Engineer: The target is a ubiquitin-like domain-containing protein from Caenorhabditis: MSTPVPSPMDPLNRIIINVEGLGNFAEKYLFHPDLSIAKLLIRVACDLGRPLEHLCFMFNGIVIEGTETPNELGIKYDDEIEVILIYKRPVAIK

The starting antibody Fv, numbered sequentially along each chain, is: VH: DVQLQESGPSLVKPSQTLSLTCSVTGDSITRGRWSWIRKFPGNRLEYMGYVSRRDRTYYNPSLKSRISITRDTSKNQYYLDLNSVTTEDTATYYCANLSRFYWGQGTLVTVSA VL: DIVLTQSPATLSVTPGNSVSLSCRASQSIRFFLHWYQQKSHESPRLLIKYTNQLESGIPSRFSGSGSGTDFTLSINSVETEDFGMYFCQQRYTQNTTFGGGTKLEIK

Co-folded model of the target and the binder:
Amino acid sequence: MSTPVPSPMDPLNRIIINVEGLGNFAEKYLFHPDLSIAKLLIRVACDLGRPLEHLCFMFNGIVIEGTETPNELGIKYDDEIEVILIYKRPVAIK
Amino acid sequence: DVQLQESGPSLVKPSQTLSLTCSVTGDSITRGRWSWIRKFPGNRLEYMGYVSRRDRTYYNPSLKSRISITRDTSKNQYYLDLNSVTTEDTATYYCANLSRFYWGQGTLVTVSA
Amino acid sequence: DIVLTQSPATLSVTPGNSVSLSCRASQSIRFFLHWYQQKSHESPRLLIKYTNQLESGIPSRFSGSGSGTDFTLSINSVETEDFGMYFCQQRYTQNTTFGGGTKLEIK
Repeated sequence: MSTPVPSPMDPLNRIIINVEGLGNFAEKYLFHPDLSIAKLLIRVACDLGRPLEHLCFMFNGIVIEGTETPNELGIKYDDEIEVILIYKRPVAIK
Repeated sequence: DVQLQESGPSLVKPSQTLSLTCSVTGDSITRGRWSWIRKFPGNRLEYMGYVSRRDRTYYNPSLKSRISITRDTSKNQYYLDLNSVTTEDTATYYCANLSRFYWGQGTLVTVSA
Repeated sequence: DIVLTQSPATLSVTPGNSVSLSCRASQSIRFFLHWYQQKSHESPRLLIKYTNQLESGIPSRFSGSGSGTDFTLSINSVETEDFGMYFCQQRYTQNTTFGGGTKLEIK
């Protein structure tokens, strides 16, 4: 009996993280699980063409604050993060 | 347009397993979180849990020993199994994607002898 | 789990008057609070998402406000089609929870 094939692994220990939301957005990102997730969120914001402050990210229904790493959040290979558009509250501009 | 449709029996006997199917059209269940919610007589809503990518699940602790939510991506369907039901499980059951605010129309399931 | 307490449980109003429905969370949920309307034999209808974002197709007489633990749904000039149940929902935590509801009924 052969042993089970290990999960796909990047030699640099990176994992695939799926990001989906805003209707049709669905992209895959290769990311190191011990880096600050803020770097991933900034990359997603750039790909969406939106300011980061207009976006909120969630993993398993829990808000990602941005200071965490994928490992701290429990994000594994091929897991999925949800991205949500949050509009700024209306502010009267004078 | 995305549509969610519940199907299954409307009458289940106590101690049996309540099994429901949610058929999804217009979107793929390979992404996102796909939930079950129920509404009791008296209009109380209870979140039951979800299934998502990599078959990750979350179950309401109040149901954890009795509930199973699974999916079949080839049929674009996901399922609720609730074991050992009693009359207190009588409710209208909804499938939903709460991230995208999609709800099925609901199906009343009555548990009685 | 986060408990959402809605008040009042029942609100009787004459059409044309304005009302406010309260939802209070047992701990901060920031702005992750949604409001639904549910009429008999229908599925919940989203009114307001993320505290104050009016859903497309919902009349502008509906509005939402609040933050943290205290949230309000306001209905200006209630119309006859507005009677029914109203629920708040939080999606700040994995175990999504709902309020007990407020029944809006004709006086």

Analyst: All structures and outcomes here are computed predictions about the binding interface, not measurements.

Engineer: How does light R30G alter recognition of the target?

Analyst: Predicted recognition worsens sharply. The arginine forms a salt bridge with target E65, while the mutant has no reliable pose. Glycine removes the whole side chain and can loosen a loop, and either may matter.

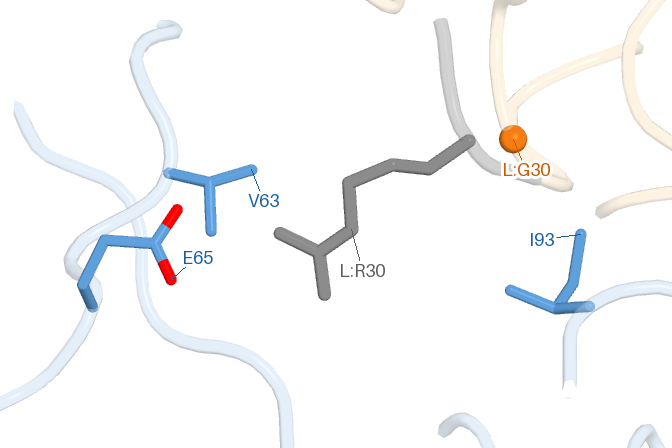
Light R30G near target V63 and E65, with the old side chain gray, the new orange and target residues blue. Dashes in these pictures mark polar contacts in a single prediction; the text goes by what most predictions agree on, which may be fewer bonds.

Engineer: Does the binder attach better after heavy S99L?

Analyst: No, it is predicted to attach far less well. Serine hydrogen-bonds to target E82, and with leucine the binding position becomes uncertain. A bulky, greasy group probably fits poorly beside that carboxylate.

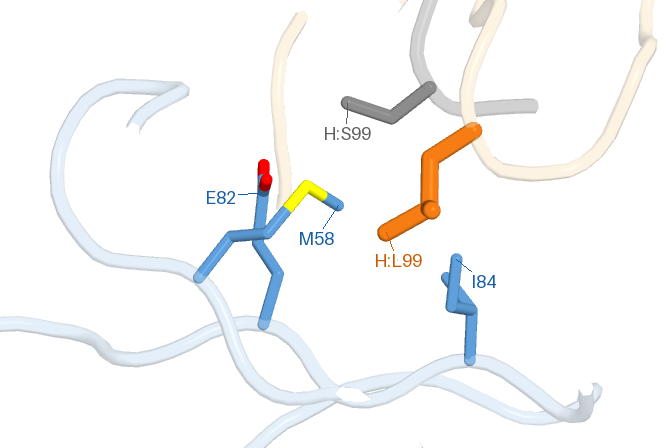
Heavy S99L with target M58, E82 and I84.

Engineer: Does the mutant with light I29V and F31L retain less affinity?

Analyst: No, its predicted affinity is higher, making it the best design so far. Light position 29 has no steady target contact either way. Leucine packs against target I86 as phenylalanine does, and light Q94 gains contact with target I62. Smaller side chains may help the loop settle, but neither edit can be credited alone.

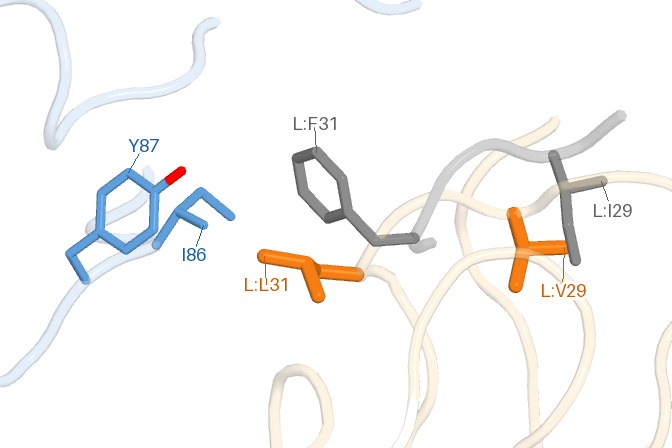
Light I29V and F31L with target I86 and Y87.

Engineer: How does heavy S99G change recognition?

Analyst: Modelled recognition worsens. The hydrogen bond to target E82 dwindles to a glancing touch. Heavy R31 gains contact with target A26, but heavy R56 loses its bond to the target G74 backbone and light Q94 leaves target I62. Serine seems to steady this particular arrangement.

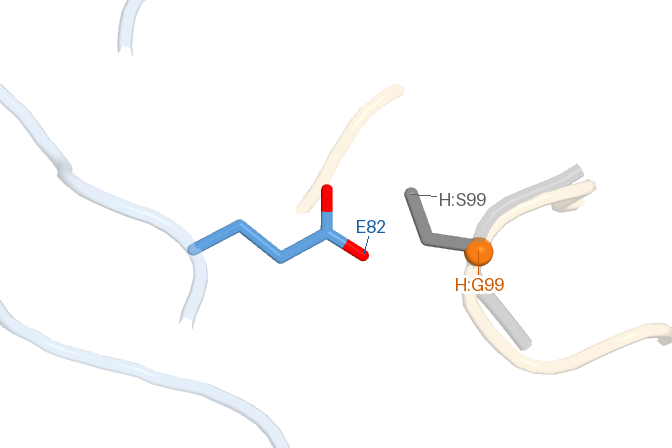
Heavy S99G with target E82.

Engineer: Is attachment better with heavy S52G, heavy S99G and light T96Y together?

Analyst: No, computed attachment is much weaker, with no dependable pose. Of the original residues, only heavy S99 steadily contacts the target. The other edits may disturb loop shape, but their effects are not separated.

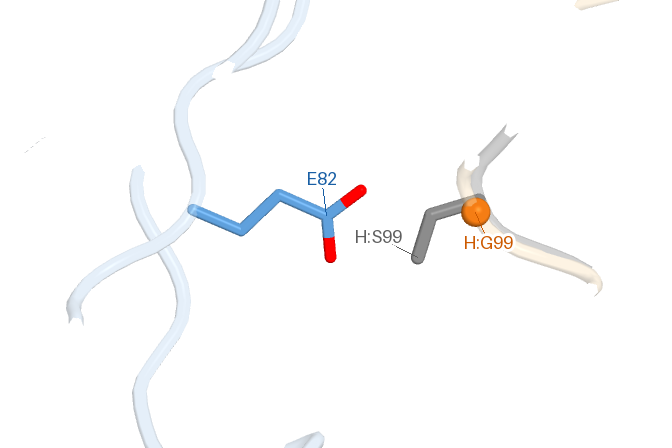
Heavy S99G with target E82.

Engineer: Does heavy R53Q leave less affinity than the best design so far?

Analyst: Yes, far less is predicted. This CDR-H2 arginine lies against target N18, D78 and E80 and forms a salt bridge with D78, despite target K28 nearby. Neutral glutamine cannot pair charges, which may explain why no clear pose emerges.

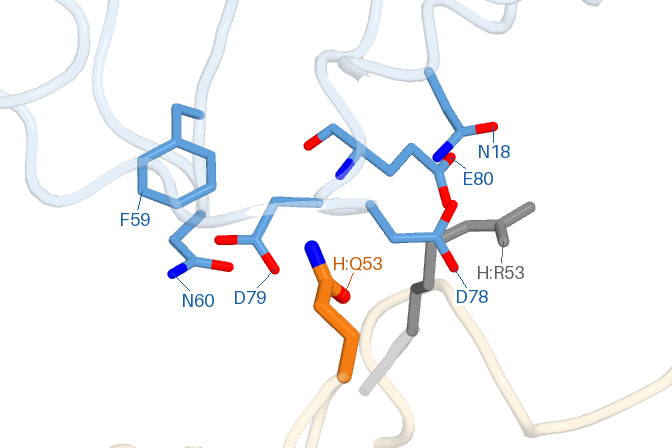
Heavy R53Q with target N18, D78, D79 and E80.

Engineer: What do heavy R53K and R54L do to recognition?

Analyst: Predicted recognition falls steeply, and the pose is unresolved. Heavy R54 forms a salt bridge with target D79 and hydrogen-bonds to the target Y77 backbone; leucine's side chain can do neither. Keeping a positive charge at heavy 53 is not enough in this pair.

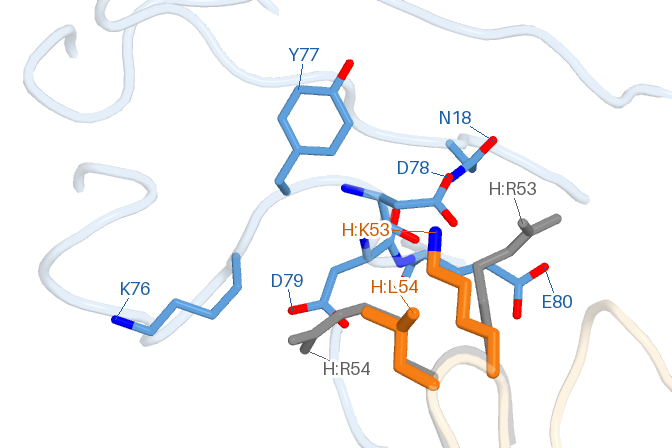
Heavy R53K and R54L, laid onto the earlier design's pose, with target Y77, D78, D79 and E80.

Engineer: Do heavy R56V and light Q53F improve attachment?

Analyst: No, expected attachment is far poorer, without a trustworthy pose. The arginine rests on target F59, pairs with target D79 and bonds to the target G74 backbone. The glutamine bonds to the target L85 backbone. Both replacements are nonpolar, so either could be costly.

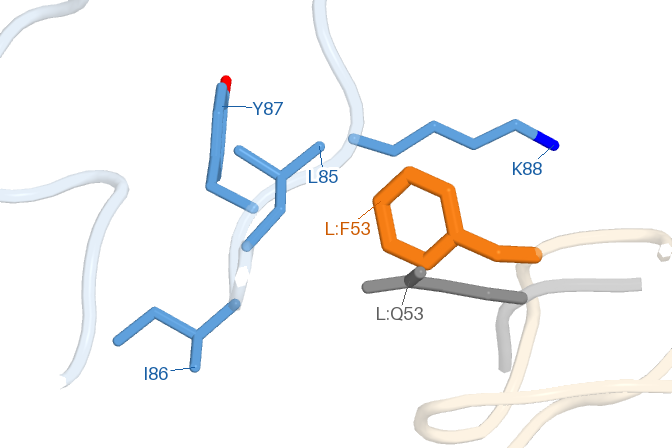
Light Q53F with target L85, I86, Y87 and K88.

Engineer: Does the light N52Y mutant hold less affinity?

Analyst: No, it is predicted to hold more and becomes the best design so far. Asparagine makes no steady target contact, whereas tyrosine reaches target K88 and R89. An aromatic ring plausibly suits those long, basic side chains. Light L31 also gains target Y87 and K88, and heavy R31 gains target A26.

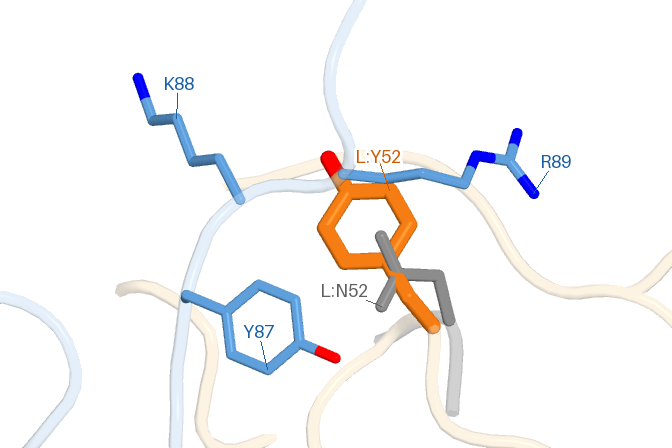
Light N52Y with target Y87, K88 and R89.

Engineer: How is recognition affected by heavy R54F with light Y52T and Q53Y?

Analyst: It worsens greatly in the prediction, and no convincing pose remains. The edits replace the arginine paired with target D79, the ring against target K88 and R89, and the glutamine bonded to target L85. Any of these could be responsible.

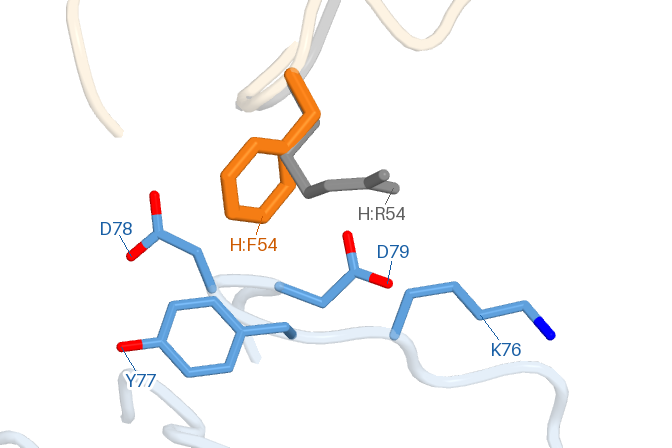
Heavy R54F, laid onto the earlier design's pose, with target K76, Y77, D78 and D79.

Engineer: Does it attach better with heavy R33Q, heavy S99G and light F32M?

Analyst: Yes, predicted attachment improves, and this becomes the best design so far. The heavy edits give up a salt bridge and a hydrogen bond to target E82, with glutamine only brushing target N60 and G61. Methionine keeps phenylalanine's packing on target M58 and I86 but not C56, and light L31 loses target Y87 and K88. These contacts do not explain the gain. Heavy S99G is unfavorable alone in an earlier design, so its effect may depend on its surroundings.

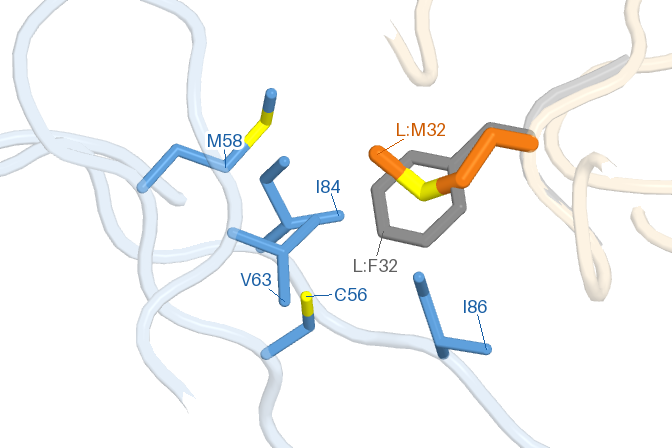
Light F32M with target C56, M58 and I86.

Engineer: Is less affinity left after heavy R56Y and light N95F?

Analyst: Yes, much less is expected. Tyrosine only grazes target N60, abandoning arginine's contacts with target F59, G74 and D79. Heavy Y50 and R54 also lose hydrogen bonds. Light position 95 has no steady target contact either way, so the arginine's loss is the likelier, though unproven, cause.

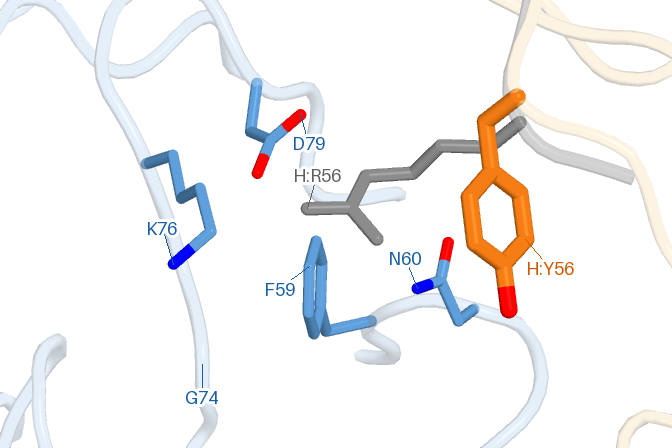
Heavy R56Y with target F59, N60, G74 and D79.

Engineer: How do heavy R53Y and light M32W alter recognition?

Analyst: Computed recognition deteriorates badly, leaving the pose in doubt. Tyrosine cannot reproduce the salt bridge to target D78, and tryptophan may crowd target M58 and I86, where flexible methionine fits.

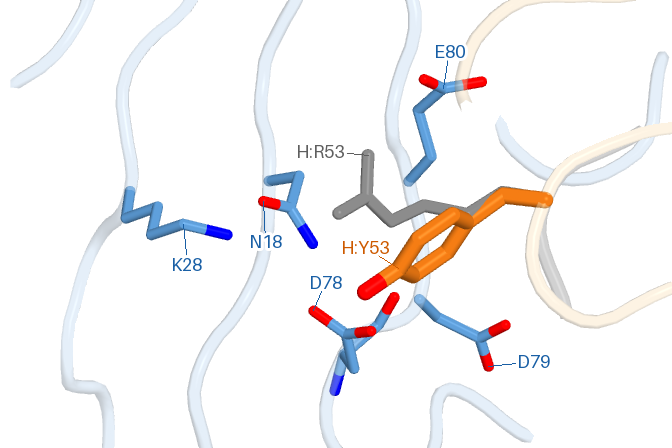
Heavy R53Y, laid onto the earlier design's pose, with target N18, D78 and E80.

Engineer: Does light Q94R make it attach better?

Analyst: No, predicted attachment is about as before, so the edit is not kept. Both residues bond to the target N60 backbone and lie against target G61 and I62. Arginine adds packing on N60, while heavy R56 loses packing on target D79. The new charge finds no acidic partner.

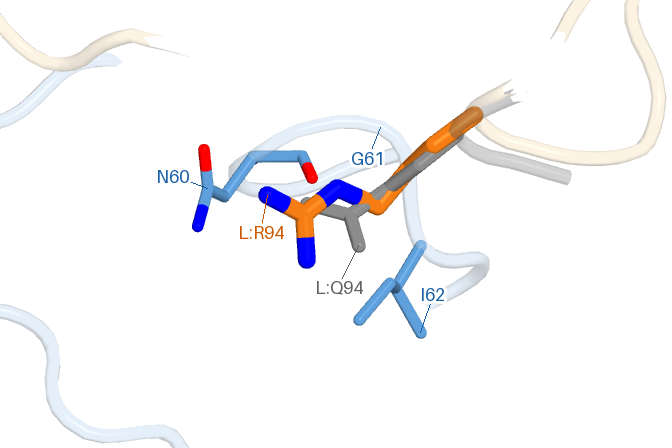
Light Q94R with target N60, G61 and I62.

Engineer: Does heavy Y50Q retain less affinity?

Analyst: No, modelled affinity is about the same, and tyrosine stays. It hydrogen-bonds to the backbone and side chain of target N60, while glutamine makes no lasting contact. Those bonds appear dispensable.

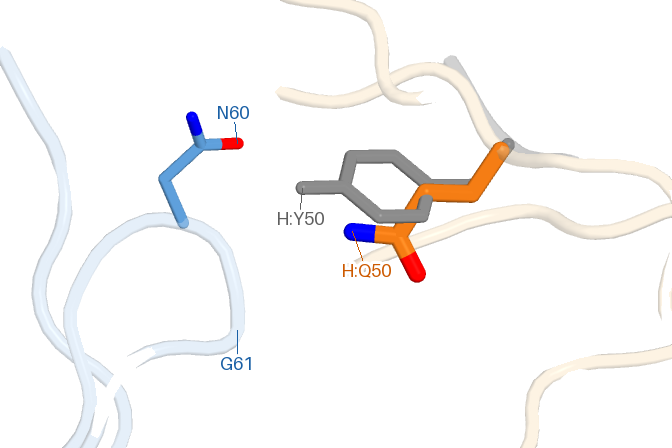
Heavy Y50Q with target N60 and G61.

Engineer: What happens to recognition with heavy R53F?

Analyst: Predicted recognition is far worse. Phenylalanine lies against target D78 and D79 but loses arginine's salt bridge and hydrogen bond to D78. Heavy R31 leaves target E20 and A26 to pair with D78, apparently without compensating. As with glutamine, this acidic patch seems to need the charge at heavy 53.

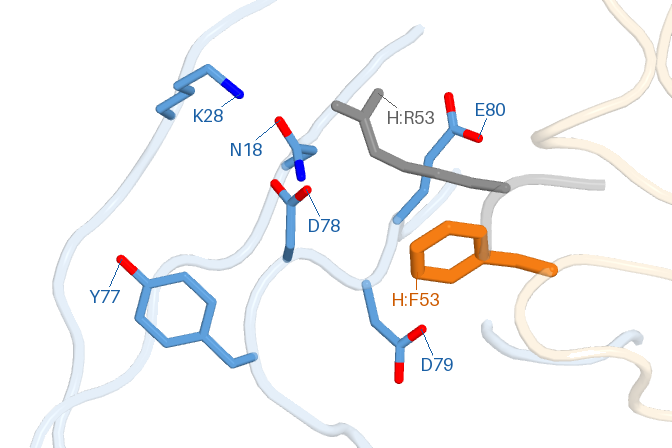
Heavy R53F with target N18, D78, D79 and E80.

Engineer: Is attachment better after light R30K?

Analyst: No, it is predicted to be much the same, and arginine stays. The salt bridge to target E65 disappears, while heavy R53 gains one with target E80. Glycine's large penalty here may therefore reflect loop flexibility or lost bulk more than that bridge.

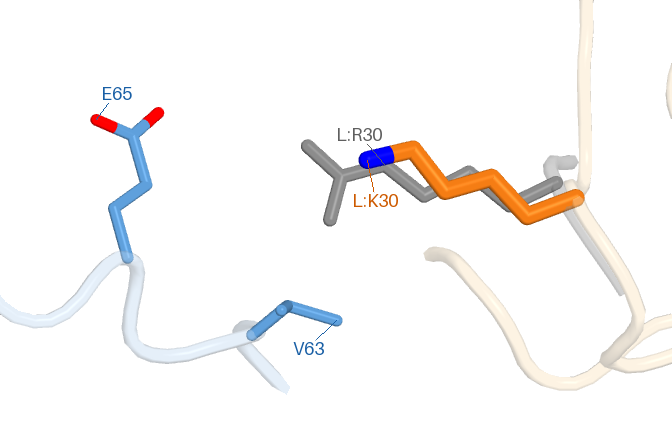
Light R30K with target V63 and E65.

Engineer: Does the mutant with heavy R100E and light Y92F retain less affinity?

Analyst: No, computed affinity is roughly unchanged, and neither edit is kept. Glutamate trades a salt bridge with target E20 for a like charge beside it, perhaps offset by a new bond to the target G23 backbone. Phenylalanine packs on target V63 just as tyrosine does.

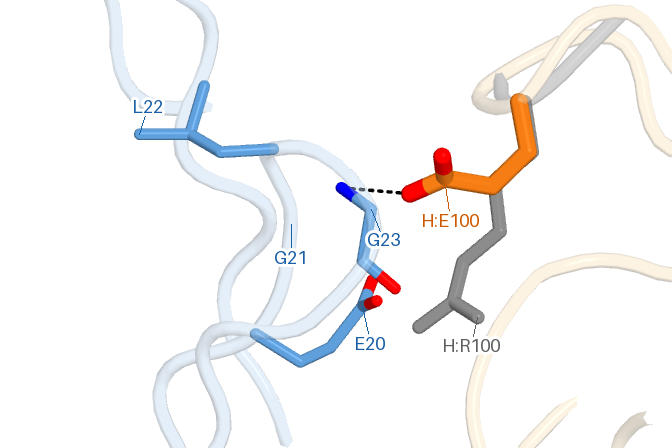
Heavy R100E with target E20 and G23.

Engineer: Which design is best overall?

Analyst: The one carrying heavy R33Q and S99G with light I29V, F31L, F32M and N52Y. It is predicted to bind far better than the start, with a confidently modelled interface. Its sequence is: VH: DVQLQESGPSLVKPSQTLSLTCSVTGDSITRGQWSWIRKFPGNRLEYMGYVSRRDRTYYNPSLKSRISITRDTSKNQYYLDLNSVTTEDTATYYCANLGRFYWGQGTLVTVSA VL: DIVLTQSPATLSVTPGNSVSLSCRASQSVRLMLHWYQQKSHESPRLLIKYTYQLESGIPSRFSGSGSGTDFTLSINSVETEDFGMYFCQQRYTQNTTFGGGTKLEIK

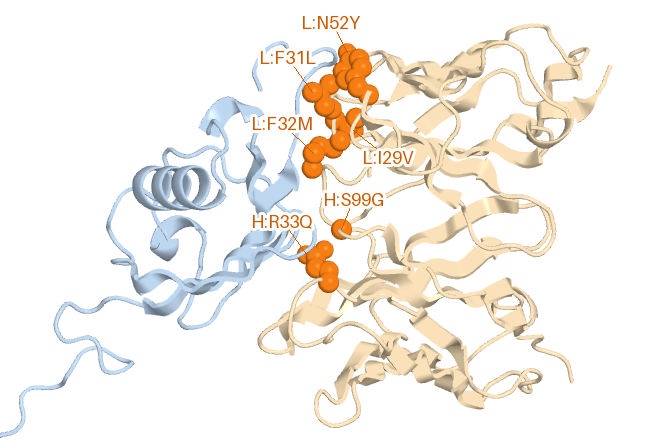
The final complex, with the target pale blue, the binder pale orange and side chains that differ from the start as orange spheres.

Engineer: What does this target want from a binder?

Analyst: The predictions favor arginines at heavy 53, 54 and 56, facing target D78, D79 and E80. The evidence is firmest for heavy 53, since the others change only in combination. On the light chain, they favor tyrosine at 52 against target K88, and accommodate leucine and methionine at 31 and 32 on the hydrophobic surface around target M58 and I86. Light Q53 bonds to the target L85 backbone, and light R91 pairs with target E82.

Heavy 50 and light 94 allow some variation, as do heavy 100 and light 92 when changed together. The predictions argue against neutralizing the CDR-H2 arginines, placing a bulky leucine at heavy 99, or reducing light 30 to glycine.